Side-chain changes in a minibinder against a DUF7606 domain-containing protein

Target, a DUF7606 domain-containing protein from Gammaproteobacteria (possibly one domain of it): MDESTVVRKAVNYNCGHGQRLKVTYGFNKQGLPTYAQAYLSGKTRFMPINLYLSDMVGTTFGDDNNFSLHTAGITSKKYRADIQVQSPSSEIIYKSCSAR

Starting design, a 74-residue minibinder: QDKYLEGLTSRERIERLHARAELAELYGDKKVAIDIYREILEVIKNPDPDDPEEMRKEWEDLAEEVKEEIKKLQ

Predicted starting complex, target first:
């Protein structure tokens, strides 16, 4: 998965409650996402694409035991959809995030 | 673990899982695709008791397609 990444794209978000977040996405040669990376709860978190929880209309990075990021079906050409981030306990810690 | 399938009918679960399996195939991840196809077969084996009769034919056809996809990926 990580060896397939050929391009990285960063997005800055405005989220609910005045929060801001920067996310870096990896994409493979086909333009499909491979990971999301963000500074969350004091540490840079690497969230690989979760193919058990993603389809063409919804992309999930990470898993239930870690931070997870949820968004629409994104590609390297269209990757600025709204996002939501959950903690390892499934608490929504960033919500209503829109790309700046 | 799969909170996004909670509360869905068998039909809705199968549709969601099938879309996930197709995406896994697009990534070339045969293991994930096969795992998900096997989960679809498990849902088909345990249908909702209220499913209409004509739906069972649809599930039988899908199960055969899924088994073929698994064989191709192995």
């Amino acid at each position: 998965m990580d060896e397939s990444t050929v391009v990285r794209k960063a997005v800055n978000y405005n989220c609910g409650h005045g929060q801001r977040l920067k996310v870096t996405y990896g994409f493979n040669k086909q333009g499909l996402p491979t990971y999301a990376q963000a500074y969350l709860s004091g540490k840079t978190r690497f969230m690989p694409i979760n193919l058990y929880l993603s389809d063409m209309v919804g992309t999930t990075f990470g898993d239930d035991n870690n931070f997870s990021l949820h968004t629409a079906g994104i590609t390297s050409k269209k990757y600025r959809a709204d996002i939501q981030v959950q903690s390892p306990s499934s608490e929504i810690i960033y919500k209503s995030c829109s790309a700046r | 673990q799969d909170k996004y399938l909670e509360g869905l009918t068998s039909r809705e679960r199968i549709e969601r899982l099938h879309a996930r399996a197709e995406l896994a195939e697009l990534y070339g991840d045969k293991k994930v695709a096969i795992d998900i196809y096997r989960e679809i077969l498990e849902v088909i084996k345990n249908p909702d008791p209220d499913d209409p009769e004509e739906m069972r034919k649809e599930w039988e056809d899908l199960a055969e397609e899924v088994k073929e996809e698994i064989k191709k990926l192995q």

The site centers on a target loop that includes L51, Y52, L53, S54, D55 and M56, with Q30, L32 and P33 alongside. The binder's first helix meets it through A19, R20, L23, L26 and Y27, the following loop through D29, and the second helix through V32, D35 and I36. Near the binder's N-terminus, K3 and Y4 hydrogen-bond to target strand residues Q86 and H70, respectively.

All structures and binding outcomes here are computed rather than measured. Each mutant is made from, and compared with, the reference: the best design so far, initially the starting one.

1. E39→R changes a second-helix glutamate that has no steady contact with the target. Relative to the reference, would it be expected to raise or lower binding? Prediction: Raise it, most likely. R39 lies against target Y52. The gain may come from that contact, or simply from removing a negative charge from a binder that faces target D55. The mutant becomes the reference.

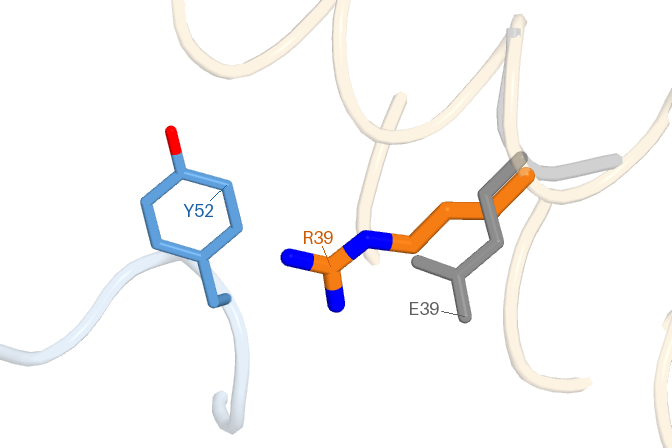
E39→R beside target Y52, with the old side chain in gray, the new one in orange and the target in blue. The close-ups each come from a single predicted structure, whose polar contacts are dashed; only those that persist from model to model count as bonds in the text.

2. I36→L rearranges a second-helix side chain that rests on target Y52. What is the verdict? Prediction: Beneficial. L36 also rests on Y52, while binder Y4 loses its hydrogen bond to target H70. The contacts do not explain the gain, though leucine generally suits a helix better and may fit the ring more comfortably. The reference now carries R39 and L36.

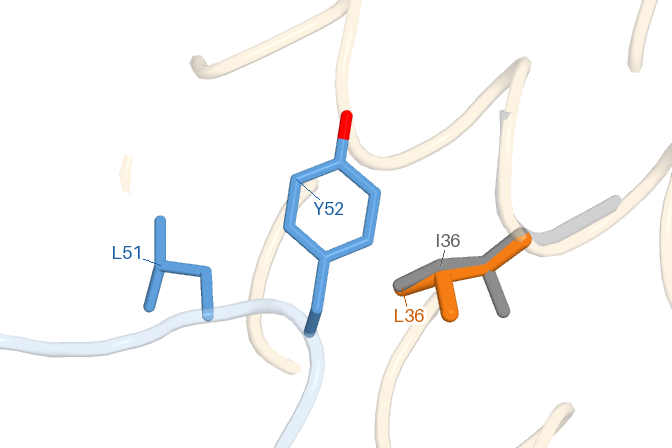
I36→L with target L51 and Y52.

3. L23→Q puts a polar amide in the first helix, where leucine packs against target S54, D55 and M56. Does it weaken the interaction? Prediction: Yes, greatly. Q23 hydrogen-bonds to the backbone of S54 but gives up the packing. Binder R16 and R20 gain salt bridges to target D55, while binder K3, A19 and L26 lose their contacts with target Q86, D55 and L32, respectively. The new polar bonds apparently cannot replace nonpolar cover over this patch. L23 stays.

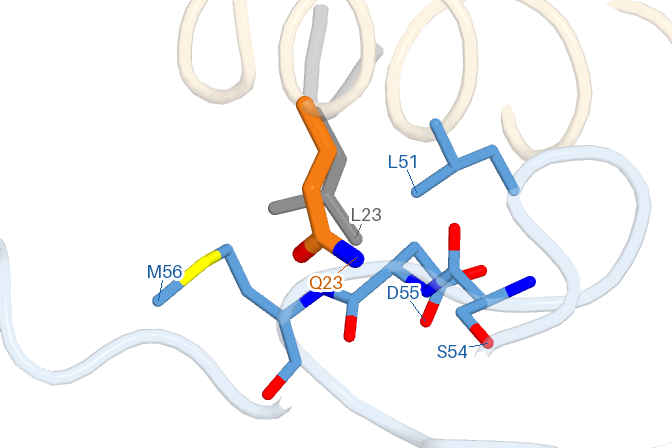
L23→Q with target L51, S54, D55 and M56.

4. L23→Y replaces the same leucine, on target S54, D55 and M56, with an aromatic residue. Does this mutant bind less well than the reference? Prediction: No, it binds better. Y23 keeps all three contacts and adds target L51, although binder L26 comes away from target L32. A broad, flat ring probably covers more of the loop than leucine can. Y23 joins L36 and R39 in the reference.

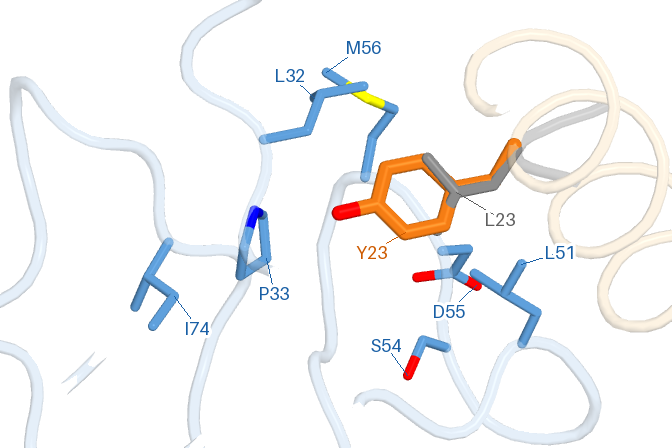
L23→Y among target L32, P33, L51, S54, D55, M56 and I74.

5. R39→Y offers a ring in place of the arginine lying against target Y52. Does it improve recognition of the target? Prediction: No; recognition is about the same. Y39 makes no lasting contact, so the arginine's packing seems dispensable. This suggests that the earlier gain here owed more to losing glutamate. The reference keeps R39.

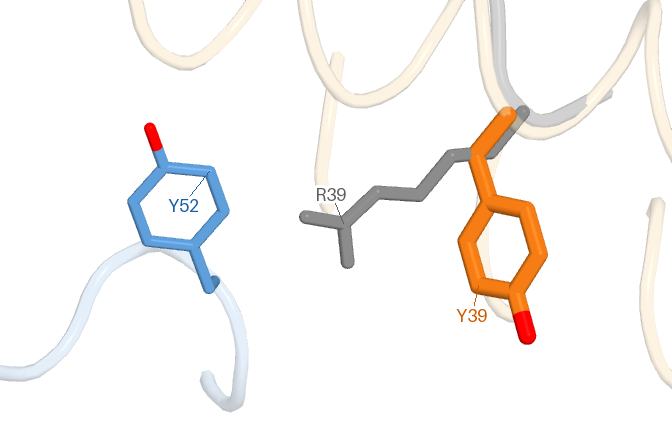
R39→Y beside target Y52.

6. R20→E reverses the charge of a first-helix residue that hydrogen-bonds to the backbone of target Y52 and leans on L53. Does it leave affinity intact? Prediction: No, affinity drops sharply. E20 only grazes the target loop from L51 to D55. Binder L26 gains contact with target M56, but binder K3 loses a hydrogen bond it now makes to target S90, and binder V32 leaves target L51. Glutamate is shorter and cannot donate arginine's hydrogen bond, which probably matters, and target D55 may also repel it. R20 stays.

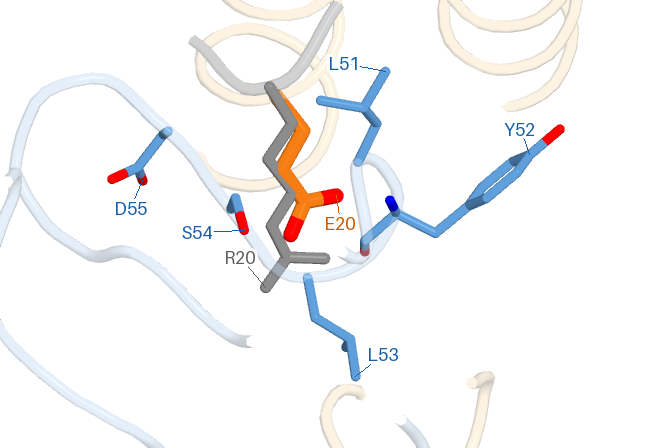
R20→E with target L51, Y52, L53, S54 and D55.

7. K31→I makes a nonpolar residue of a second-helix lysine that only brushes target Y52. Would it be expected to raise or lower binding relative to the reference? Prediction: Neither; binding would likely be about unchanged. I31 has no steady target contact, so the position seems too peripheral for a nonpolar group to help. The change is not kept.

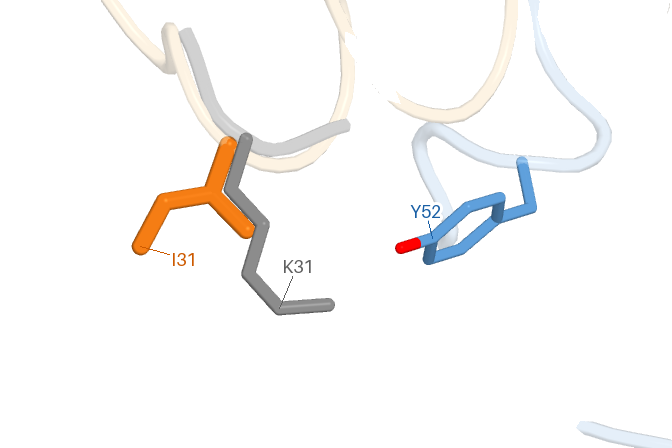
K31→I near target Y52.

8. V32→L enlarges a second-helix residue that sits against target L51 and Y52. What is the verdict? Prediction: Strongly detrimental. The new leucine touches both residues, and binder R39 gains a hydrogen bond to Y52. However, binder D35 loses both its hydrogen bond and its packing with Y52, and binder D29 loses target L51. The extra bulk probably disturbs a close fit that the neighbors depend on. V32 stays.

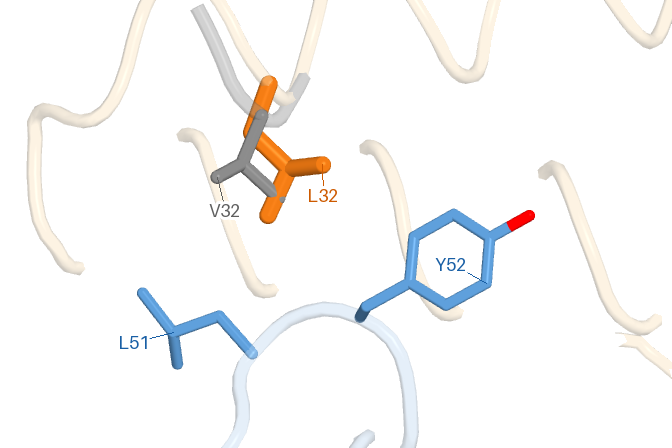
V32→L with target L51 and Y52.

9. Y23→F removes the hydroxyl from the ring covering target L51, S54, D55 and M56. Does it weaken the interaction? Prediction: No, the interaction is essentially unaffected. F23 covers the same four residues, which suggests that the ring does the work and the hydroxyl adds little. The reference keeps Y23.

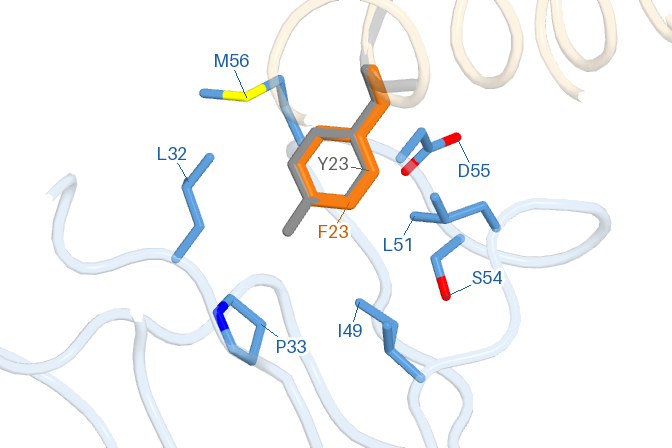
Y23→F among target L32, P33, I49, L51, S54, D55 and M56.

10. D29→E lengthens the acidic residue in the loop between the binder's first two helices, where it touches target L51. Does this mutant bind less well than the reference? Prediction: No, about as well. E29 also touches L51, so this spot appears to have room for either length. D29 is retained.

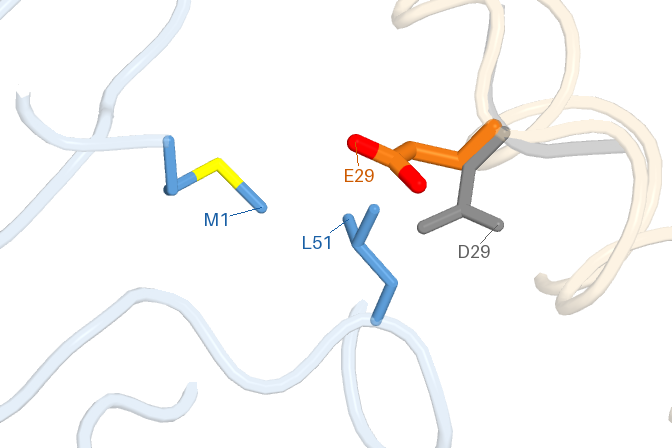
D29→E with target M1 and L51.

11. R39→Q swaps the arginine on target Y52 for a shorter, uncharged residue. Does it improve recognition? Prediction: No; recognition is essentially unaffected. Q39 hardly reaches Y52. With arginine, tyrosine and glutamine faring alike, neither positive charge nor close packing seems necessary here. R39 remains.

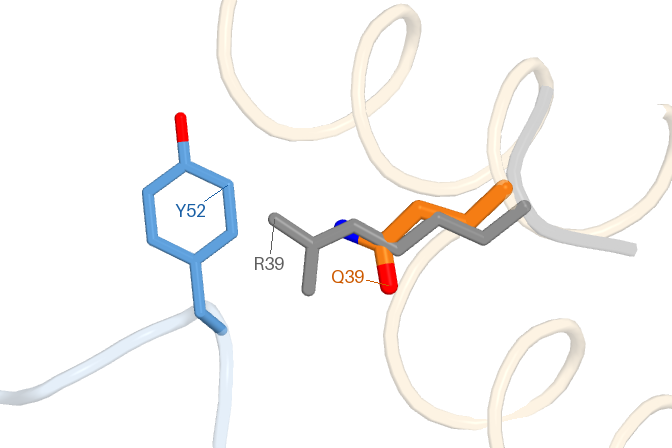
R39→Q beside target Y52.

12. A24→M puts a long side chain on the first helix, where alanine makes only glancing contact with target L51. Does it leave affinity intact? Prediction: No, it falls steeply. The model cannot place this mutant on the target with confidence, so there are no reliable contacts to explain the result. Methionine may crowd the interface or the binder's own helices. A24 stays.

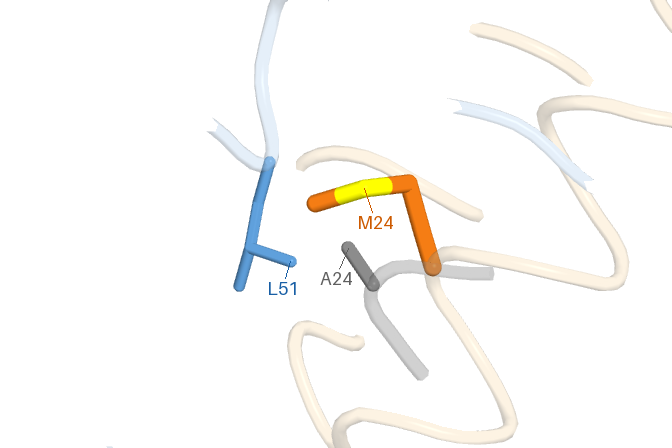
A24→M near target L51.

13. R20→V puts a short, branched residue in place of the arginine that bonds to the backbone of target Y52 and lies along L53. Would it be expected to raise or lower binding relative to the reference? Prediction: Lower it, most likely by a wide margin. V20 touches Y52 but makes neither of the arginine's interactions. Binder K3, Y4 and Y23 also lose contacts with target S90, L53 and L51, respectively. Since an uncharged replacement fares badly too, arginine's reach and hydrogen bond are the likely requirements. R20 stays.

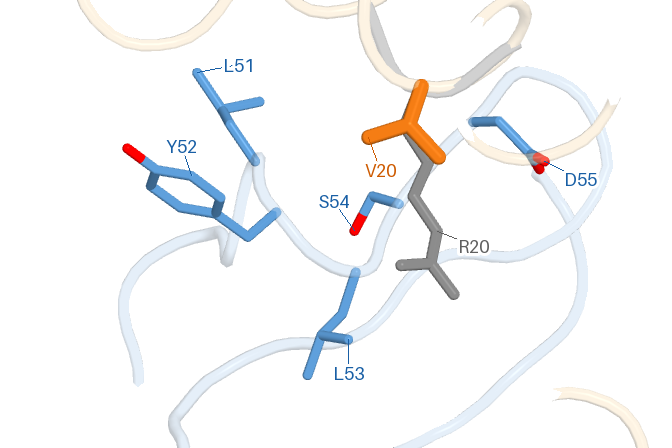
R20→V with target L51, Y52, L53, S54 and D55.

14. Y23→R places a flexible, charged side chain where the ring covers target L51, S54, D55 and M56. What is the verdict? Prediction: Highly detrimental. R23 only skims the surface and forms no salt bridge to D55. Binder R16 gains one, and binder D2 and R20 pick up packing on target L53 and D55, but binder K3, Y4 and A19 lose contacts. As with glutamine, polar bonds nearby seem a poor trade for packing at position 23. Y23 stays.

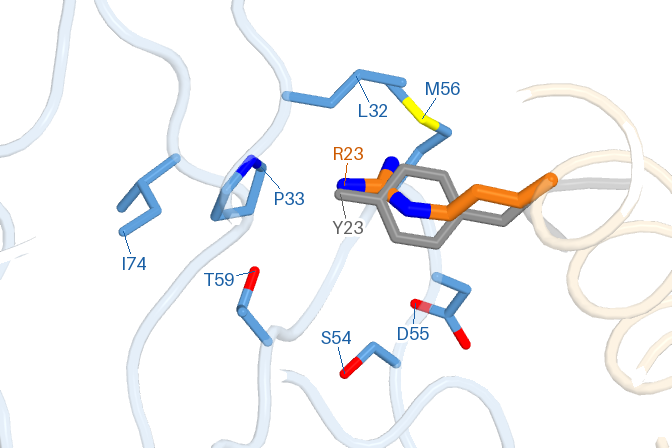
Y23→R among target L32, P33, S54, D55, M56, T59 and I74.

15. A19→S adds a hydroxyl to a first-helix alanine that rests against target D55. Does it weaken the interaction? Prediction: No, the interaction is much the same. S19 rests on D55 too, without a new hydrogen bond to it. Either small side chain seems to fit, and the reference keeps A19.

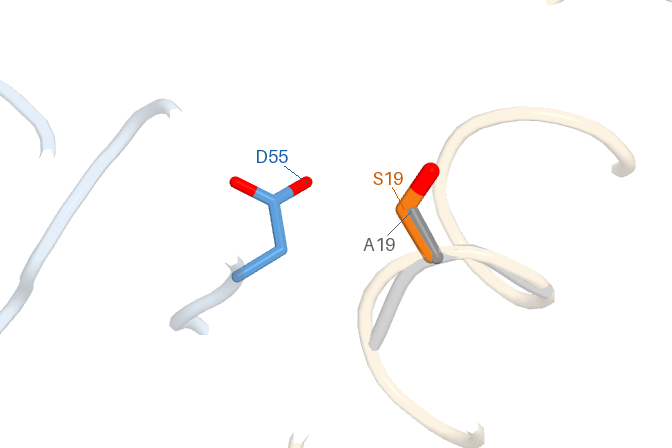
A19→S beside target D55.

16. Y23→I exchanges the ring on target L51, S54, D55 and M56 for a branched aliphatic group. Does this mutant bind less well than the reference? Prediction: Yes, far less well. I23 holds only D55 and M56, and binder A19 loses target D55. Nonpolar character alone is apparently not enough: isoleucine branches close to the backbone and misses S54, which even leucine reaches. Y23 stays.

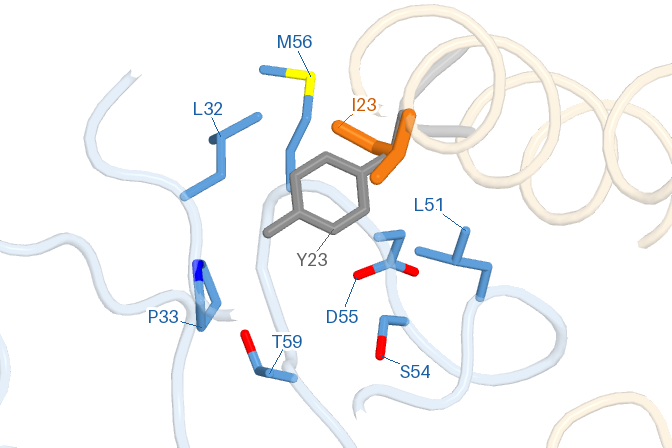
Y23→I among target L32, P33, L51, S54, D55, M56 and T59.

17. R16→W brings a large ring to a first-helix position with no steady target contact. Does it improve recognition? Prediction: No, recognition worsens greatly. The binder shifts on the target, and W16 merely grazes target S54. Binder R20 and L26 lose their hydrogen bonds to target Y52 and Q30, and binder A19 leaves target D55. Tryptophan may be too bulky for the original pose, and losing a positive charge near D55 could contribute. R16 stays.

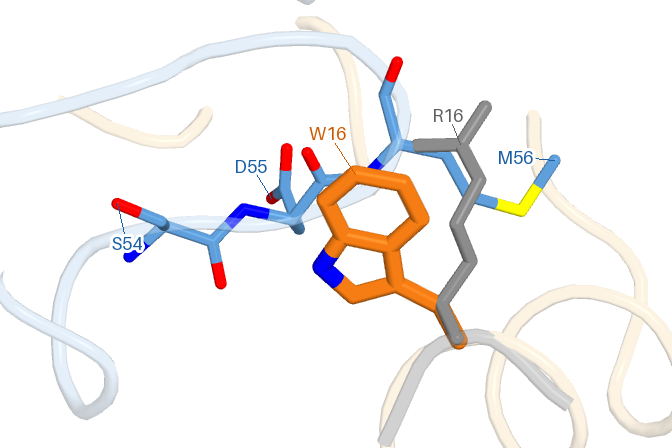
R16→W with target S54, D55 and M56, the old binder laid onto the new pose.

The best design overall is the mutant from step 4, which carries L23→Y, I36→L and E39→R. It is predicted to bind far better than the starting design, and its interface is modelled with confidence.

Final design: QDKYLEGLTSRERIERLHARAEYAELYGDKKVAIDLYRRILEVIKNPDPDDPEEMRKEWEDLAEEVKEEIKKLQ

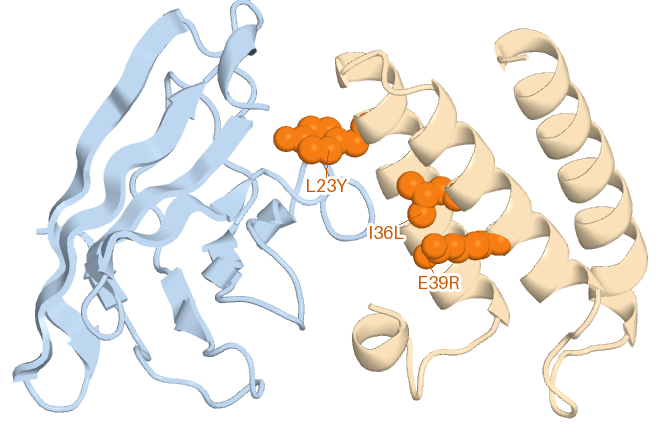
The final complex, with the target in pale blue, the binder in pale orange and the side chains that differ from the start as orange spheres.

What does this target want from a binder? The predictions favor close coverage of its loop from L51 to M56. Binder position 23 does best with an aromatic ring, tyrosine or phenylalanine, spanning target L51, S54, D55 and M56. Position 20 favors arginine, which reaches the backbone of target Y52 and lies along L53. Around the Y52 ring, the favored binder residues are a compact valine at 32 and leucine at 36, with D35 supplying a hydrogen bond.

Other binder contacts are present in the final model but untested by any change. Y27 packs against target L32, I49 and L51 and bonds to the backbone of P33, while the backbone of binder L26 bonds to target Q30. Binder K3 pairs with target D64 and S90, and binder Y4 rests on target L53.

The binder's periphery is more forgiving in the predictions: alanine or serine serves at 19, aspartate or glutamate at 29, lysine or isoleucine at 31, and arginine, tyrosine or glutamine at 39, where glutamate is disfavored. The predictions argue against glutamine, arginine or isoleucine at 23, against glutamate or valine at 20, and against added bulk in the form of tryptophan at 16, methionine at 24 or leucine at 32.